The target was a VapC ribonuclease from Planctomycetota, or possibly one domain of it. Its binding site was a surface of helices and loops, with aromatic and aliphatic side chains lying among polar ones.

Target sequence: MAIVIDASATLSWLFGEDDPGEWIENHLQAGRLIAPSLWQLEVAHAVLKKERQRHLTRQQADSFLGLLDALPIEIVPPPLRTLQQIAVVARPHQLSAYDATYLDLVIRRQAELLTLDQNLRDAARRLGIPLIEKST

Starting minibinder, 78 residues: MTDEERAAAVAAAEERYEAKFDRAFEEWKAEGVKGGMEAFLDIDDPLQDELDAELEAIGHPTTERRRERRERRRAFRR

Modelled complex:
Amino acid sequence: MAIVIDASATLSWLFGEDDPGEWIENHLQAGRLIAPSLWQLEVAHAVLKKERQRHLTRQQADSFLGLLDALPIEIVPPPLRTLQQIAVVARPHQLSAYDATYLDLVIRRQAELLTLDQNLRDAARRLGIPLIEKST
Amino acid sequence: MTDEERAAAVAAAEERYEAKFDRAFEEWKAEGVKGGMEAFLDIDDPLQDELDAELEAIGHPTTERRRERRERRRAFRR
Repeated sequence: MAIVIDASATLSWLFGEDDPGEWIENHLQAGRLIAPSLWQLEVAHAVLKKERQRHLTRQQADSFLGLLDALPIEIVPPPLRTLQQIAVVARPHQLSAYDATYLDLVIRRQAELLTLDQNLRDAARRLGIPLIEKST
Repeated sequence: MTDEERAAAVAAAEERYEAKFDRAFEEWKAEGVKGGMEAFLDIDDPLQDELDAELEAIGHPTTERRRERRERRRAFRR
């Protein structure tokens, strides 16, 4: 069964802010992770932002981007959707269009969801979508 | 020391730093990105200090590199 990972979980793992490394690392090694192409933009943006804010050198940022590129995550291209079809997914859960892209992929692939975003987690619970949880 | 010898010494120092950086990065990755980005930055800071010391010994300016590194670490930890 595939697991959809979003940028919030990926960046928490990489930046170490919530110390999710052990439980996310296990899923990275299992090789069942998928993400929409939007994920690439979101994680690249976050790393480049830290470089622009001078939190990272160019060499450090390039190394982190290379690490993210090498993750065993299958990038799934978006299906054709009208703007109204995107809204159908987003509105019932008060999601952004960006979050709706993740939820749509979860539904299409009958996947589990790995996210730290509370809005996505709440939507998943309402729909009976399995959430990947921290071991505590 | 000639200009050519100085340039070669700078390139050699940079190559030594890059090798240490790459080794440290691979080890940190192999441990599961332990401690996240901040832990890697803590490992890289003394490696950059070593490079700066080598460049200073050659007469190559490092003041801006040291200042920028200090500012990055303060901003990140705040």

All structures and binding effects described here were predicted by a model, and experiments might show something different.

At the start, the binder's first helix laid Phe21, Phe25, Trp28 and Lys29 along the target helix running from Gln59 to Leu67. In its second helix, Met37 made a backbone hydrogen bond to target Leu14, Leu41 rested on target Leu56 and Gln60, and Asp44 hydrogen-bonded to that glutamine. Arg72, in its third helix, lay against the target loop around His55.

## Round 1: positions 21 and 36

Binder Phe21 to Tyr and Gly36 to Glu together underperformed the starting design in silico and were dropped. The tyrosine hydrogen-bonded to target Ser63 and the Gln59 backbone but left Gln60, while binder Phe25 lost target Leu67. Glu36 only brushed the target, so replacing a flexible loop glycine may have cost more than the new bonds returned.

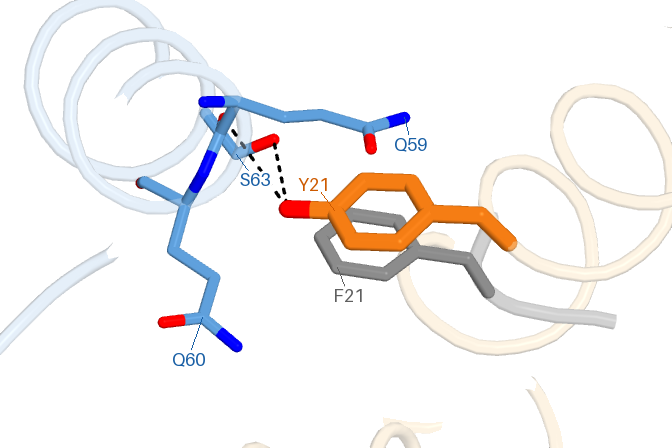
Phe21 to Tyr beside target Gln59, Gln60 and Ser63, with the old side chain gray, the new one orange and target residues blue. Here and below, any dashes link polar atoms that lie close in one sampled model; the text goes by what most predictions agree on, which may be fewer bonds.

## Round 2: positions 25 and 41

With Phe25 to Leu and Leu41 to Gly, predicted affinity decreased sharply. The ring had covered target Ser63, Phe64 and Leu67, and the variant could not be placed reliably. Both swaps removed nonpolar surface, and glycine may also have loosened the second helix.

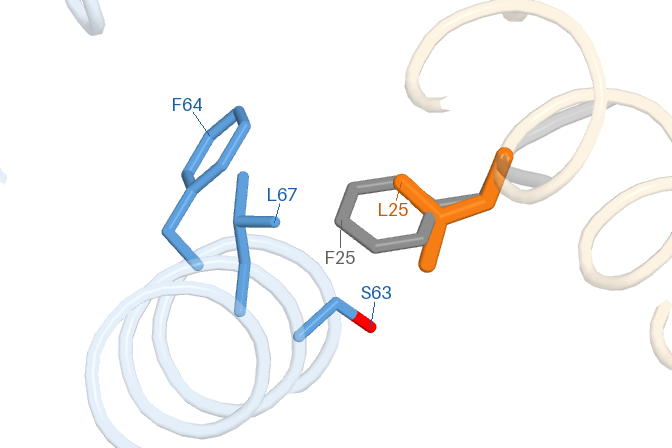
Phe25 to Leu, overlaid on the earlier pose, with target Ser63, Phe64 and Leu67.

## Round 3: positions 38 and 75

Glu38 to Lys and Ala75 to Leu left predicted affinity essentially unchanged, and neither was kept. Position 38 lost a glancing contact with target Phe15, while the larger Leu75 settled against target His55. Both positions appeared peripheral, although opposing effects could have cancelled.

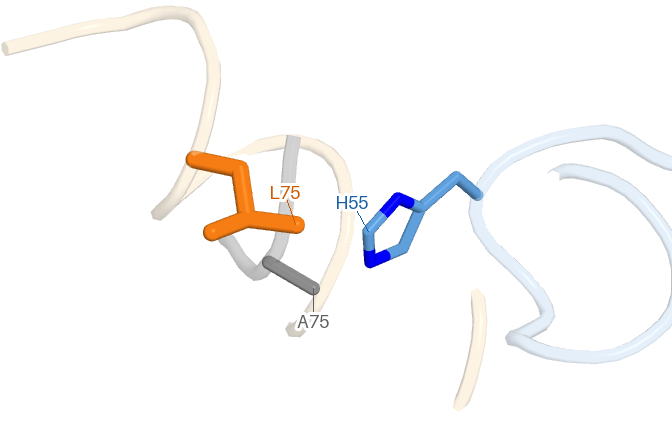
Ala75 to Leu beside target His55.

## Round 4: positions 36 and 41

Gly36 to Met with Leu41 to Tyr was strongly disfavored by the calculation. No dependable binding arrangement emerged. Tyrosine may have been too bulky for leucine's place against target Leu56 and Gln60, or methionine may have disturbed the binder loop near target Trp13 and Leu14.

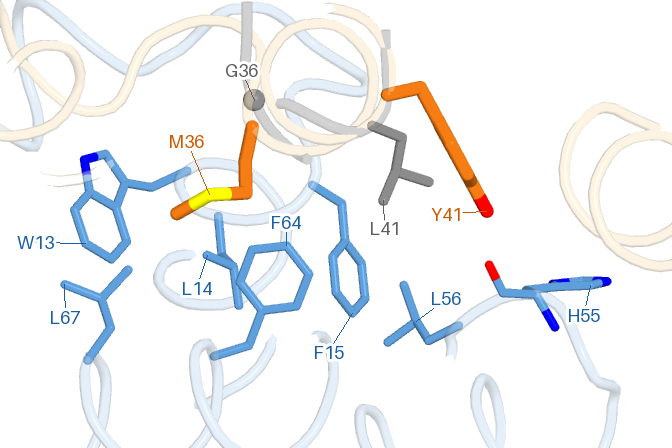
Gly36 to Met and Leu41 to Tyr, overlaid on the earlier pose, with target residues including Trp13, Leu14, Leu56 and Phe64.

## Round 5: positions 25 and 76

Phe25 to Ala and Phe76 to Met were expected to reduce affinity greatly. The binder's placement became uncertain. Its Phe76 had only grazed target Lys50 and His55, so stripping the ring at position 25 from target Phe64 and Leu67 seemed the likelier cause.

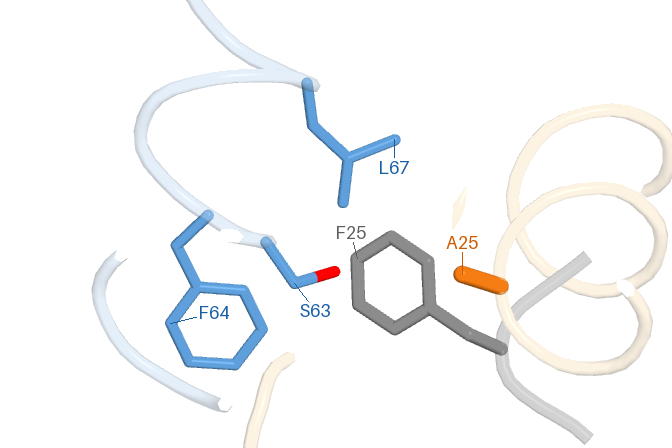
Phe25 to Ala beside target Ser63, Phe64 and Leu67.

## Round 6: positions 32 and 75

Gly32 to Ile plus Ala75 to Glu heavily underperformed in silico, leaving the starting design as the running best. Both original residues had only skimmed the target, so lost contacts did not explain why the complex became poorly defined. A branched side chain may have been incompatible with the loop's turn.

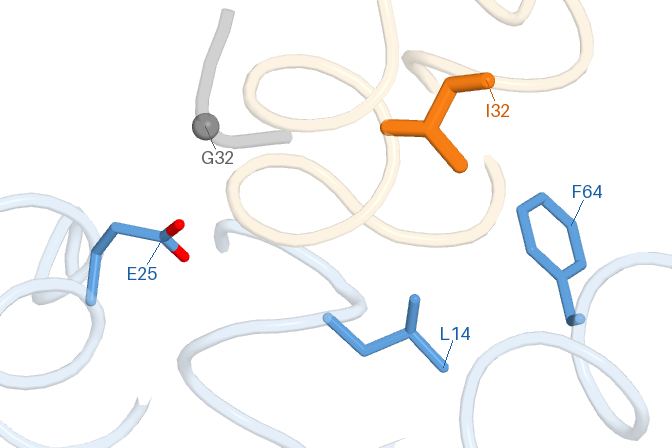
Gly32 to Ile, overlaid on the earlier pose, with target Leu14, Glu25 and Phe64.

## Round 7: positions 21, 24, 28 and 33

Phe21 to Tyr, Ala24 to Val, Trp28 to Tyr and Val33 to Gly together increased predicted affinity and formed the new running best. Tyr21 hydrogen-bonded to target Ser63, the smaller Tyr28 kept tryptophan's contacts with target Phe64 and Leu67, and Val24 made no lasting contact. Gly33 gave up valine's packing against target Trp13.

Elsewhere, the binder's Gly35 backbone bonded to target Glu25, and binder Met37 and Phe40 gained packing against target Leu14 and Phe64, respectively. Binder Phe25, Met37 and Leu41 lost target Leu67, Lys50 and Leu56, in that order. The loop and second helix may have found a closer fit, but no single swap could be credited.

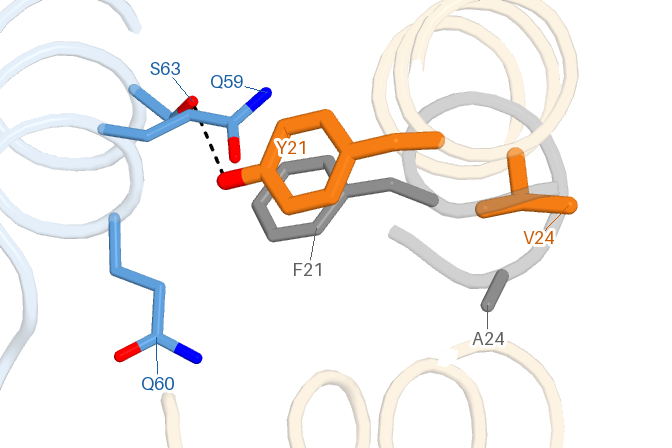
Phe21 to Tyr and Ala24 to Val, with target Gln59, Gln60 and Ser63.

## Round 8: positions 40 and 72

After Phe40 to Val and Arg72 to Lys, predicted affinity fell far below that of the running best. No convincing complex was found. Valine probably could not reach target Phe64 as the ring had, and lysine kept the charge but lacked the broad guanidinium group of the arginine that had lain along target Arg54 to Thr57.

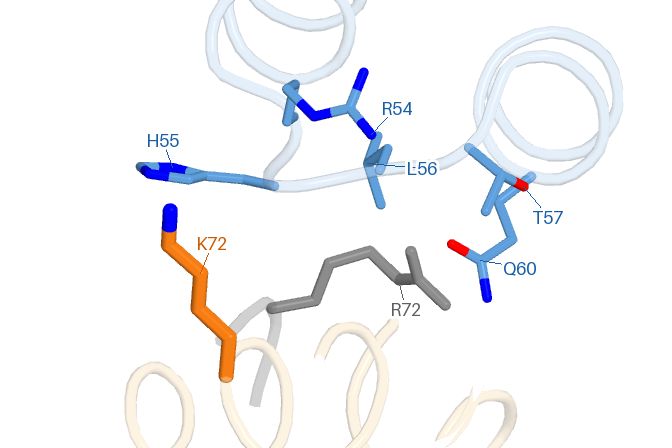
Arg72 to Lys, overlaid on the earlier pose, with target Arg54 to Thr57 and Gln60.

## Round 9: positions 28 and 36

Tyr28 to Met and Gly36 to Ser were strongly disfavored by the calculation. The binding geometry was unresolved. Tryptophan and tyrosine had each offered target Phe64 and Leu67 a flat ring, which flexible methionine may have replaced poorly, though losing the loop glycine could also have been responsible.

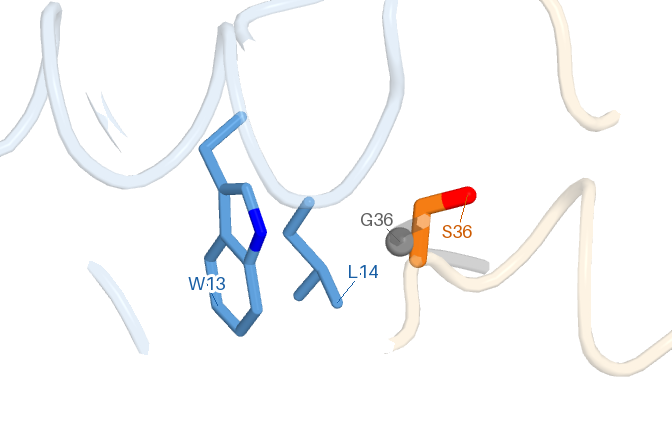
Gly36 to Ser, overlaid on the earlier pose, with target Trp13 and Leu14.

## Round 10: positions 12 and 39

Ala12 to Glu with Ala39 to Pro outperformed the running best in silico, and both were carried forward. Neither position held a steady target contact before or after. However, binder Tyr21 gained a hydrogen bond to the target Gln59 backbone, and binder Leu41 packed against target Leu56 and Gln60. The effect was presumably indirect, perhaps with proline stiffening the start of the second helix.

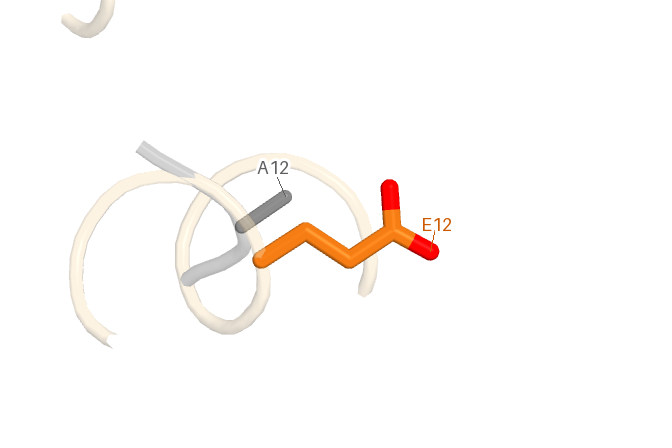
Ala12 to Glu, with no target residue near enough to draw.

## Round 11: positions 17, 21, 35 and 75

Tyr17 to Arg, Tyr21 to Ala, Gly35 to Ser and Ala75 to Leu were expected to reduce affinity severely. The variant had no trustworthy placement. Alanine could not reproduce tyrosine's hydrogen bonds to target Gln59 and Ser63, and serine may have distorted the loop facing target Glu25. Leu75 was less suspect, having been tolerated in round 3.

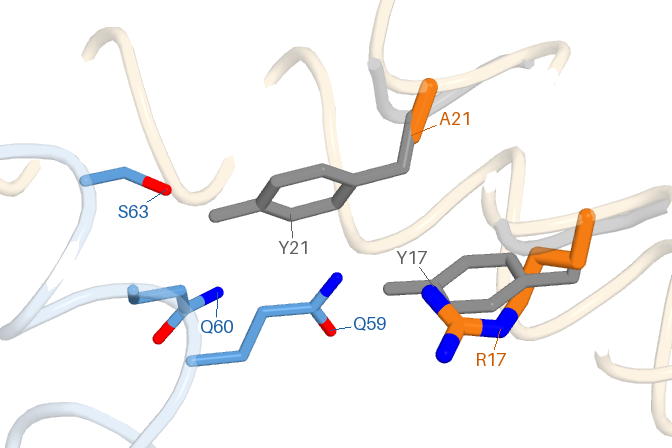
Tyr21 to Ala and Tyr17 to Arg, overlaid on the earlier pose, with target Gln59, Gln60 and Ser63.

## Round 12: positions 25, 31, 44 and 76

The swaps were Phe25 to Ile, Glu31 to Pro, Asp44 to Ala and Phe76 to Val, and predicted affinity decreased steeply. The interface could no longer be defined. Plausible causes included losing the ring against target Phe64, losing aspartate's hydrogen bond to target Gln60, and putting proline at the end of the first helix.

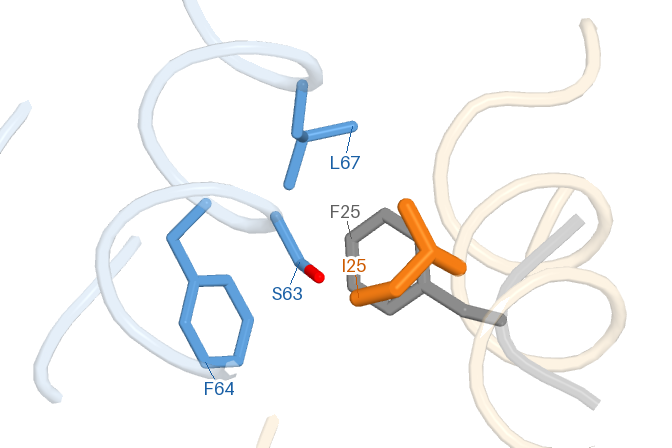
Phe25 to Ile, overlaid on the earlier pose, with target Ser63, Phe64 and Leu67.

## Round 13: positions 18 and 25

Glu18 to Gln and Phe25 to Pro underperformed in silico by a wide margin. No reliable binding mode remained. Glutamine could in principle have kept glutamate's hydrogen bond to target Gln59, whereas proline removed the ring facing target Ser63 and Phe64 and probably disrupted the helix.

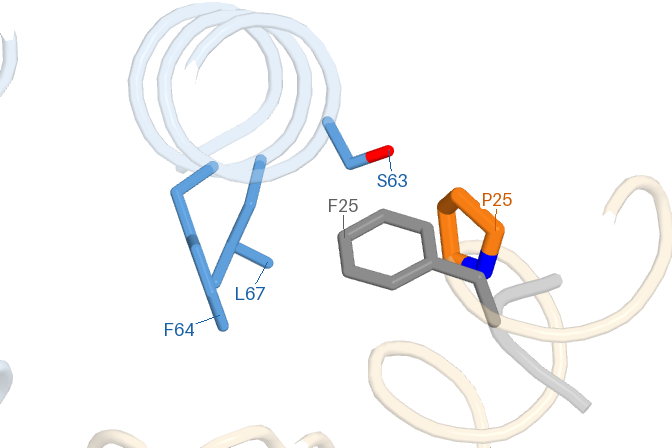
Phe25 to Pro, overlaid on the earlier pose, with target Ser63, Phe64 and Leu67.

## Round 14: positions 40, 41, 44 and 76

Phe40 to Ser, Leu41 to Ser, Asp44 to Tyr and Phe76 to Thr were heavily disfavored by the calculation. The binder's position was again uncertain. Small polar serines presumably left target Leu56 and Phe64 poorly covered, while tyrosine put a bulky ring where aspartate had bonded to target Gln60.

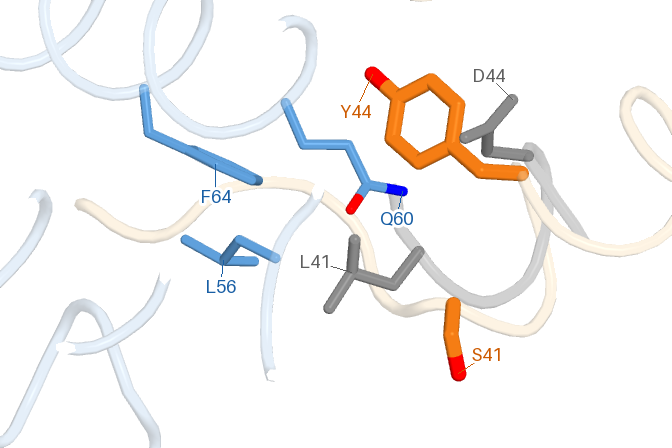
Leu41 to Ser and Asp44 to Tyr, overlaid on the earlier pose, with target Leu56, Gln60 and Phe64.

## Round 15: positions 46 and 60

Pro46 to Glu and His60 to Tyr were expected to enhance affinity and joined the running best. Neither position engaged the target consistently in either design, but binder Phe76 gained packing against target Phe15. Removing a proline from within the second helix may have steadied the fold, although the contacts alone did not establish why the pair helped.

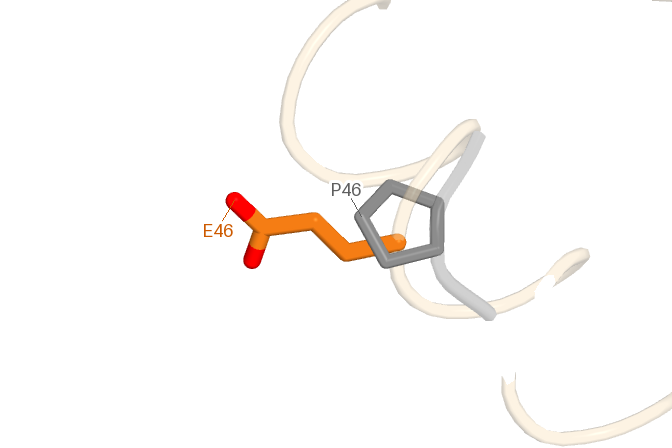
Pro46 to Glu, with no target residue close enough to show.

## Round 16: positions 25 and 34

With Phe25 to Met and Lys34 to Met, predicted affinity decreased greatly, and the pair was discarded. Met34 rested against target Glu25 as lysine had, though without the complementary charge. Binder Met25 kept target Ser63 but lost Phe64, suggesting again that the contact between rings mattered.

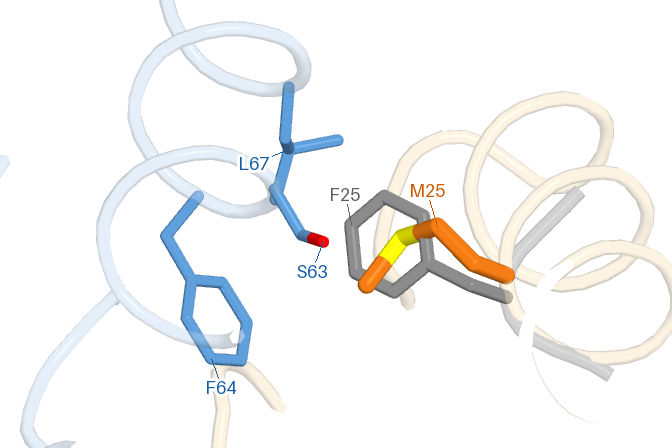
Phe25 to Met beside target Ser63, Phe64 and Leu67.

## The resulting design

The best design overall came from round 15 and also carried the swaps of rounds 7 and 10. It far outperformed the start in silico, with a confidently predicted interface.

Final sequence: MTDEERAAAVAEAEERYEAKYDRVFEEYKAEGGKGGMEPFLDIDDELQDELDAELEAIGYPTTERRRERRERRRAFRR

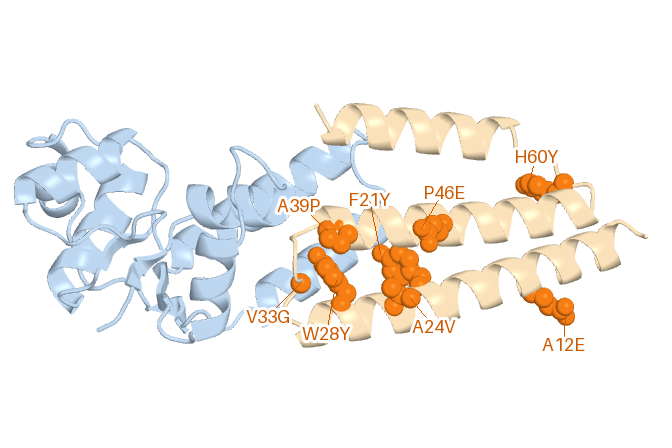
The whole final complex, with the target pale blue, the binder pale orange and side chains that differ from the start as orange spheres.

## What the target asked of a binder

The predictions favored a nonpolar cluster around target Phe64 and its neighbors Leu56 and Leu67, built from aromatic rings at binder positions 25, 28 and 40 together with Met37 and Leu41. Every variant lacking binder Phe25 was strongly disfavored, although each carried other swaps too. Around this core, the favored design matched polar groups: binder Glu18 with target Gln59, Tyr21 with target Gln59 and Ser63, Asp44 with target Gln60, and the Gly35 backbone with target Glu25. Binder Arg72, Ala75 and Phe76 covered the target loop at His55.

The calculations argued against combinations that stripped the core of its rings, made it polar, or replaced the binder's loop glycines at 32, 35 and 36. They also favored some swaps away from the interface, possibly because these helped the helices present their binding side chains.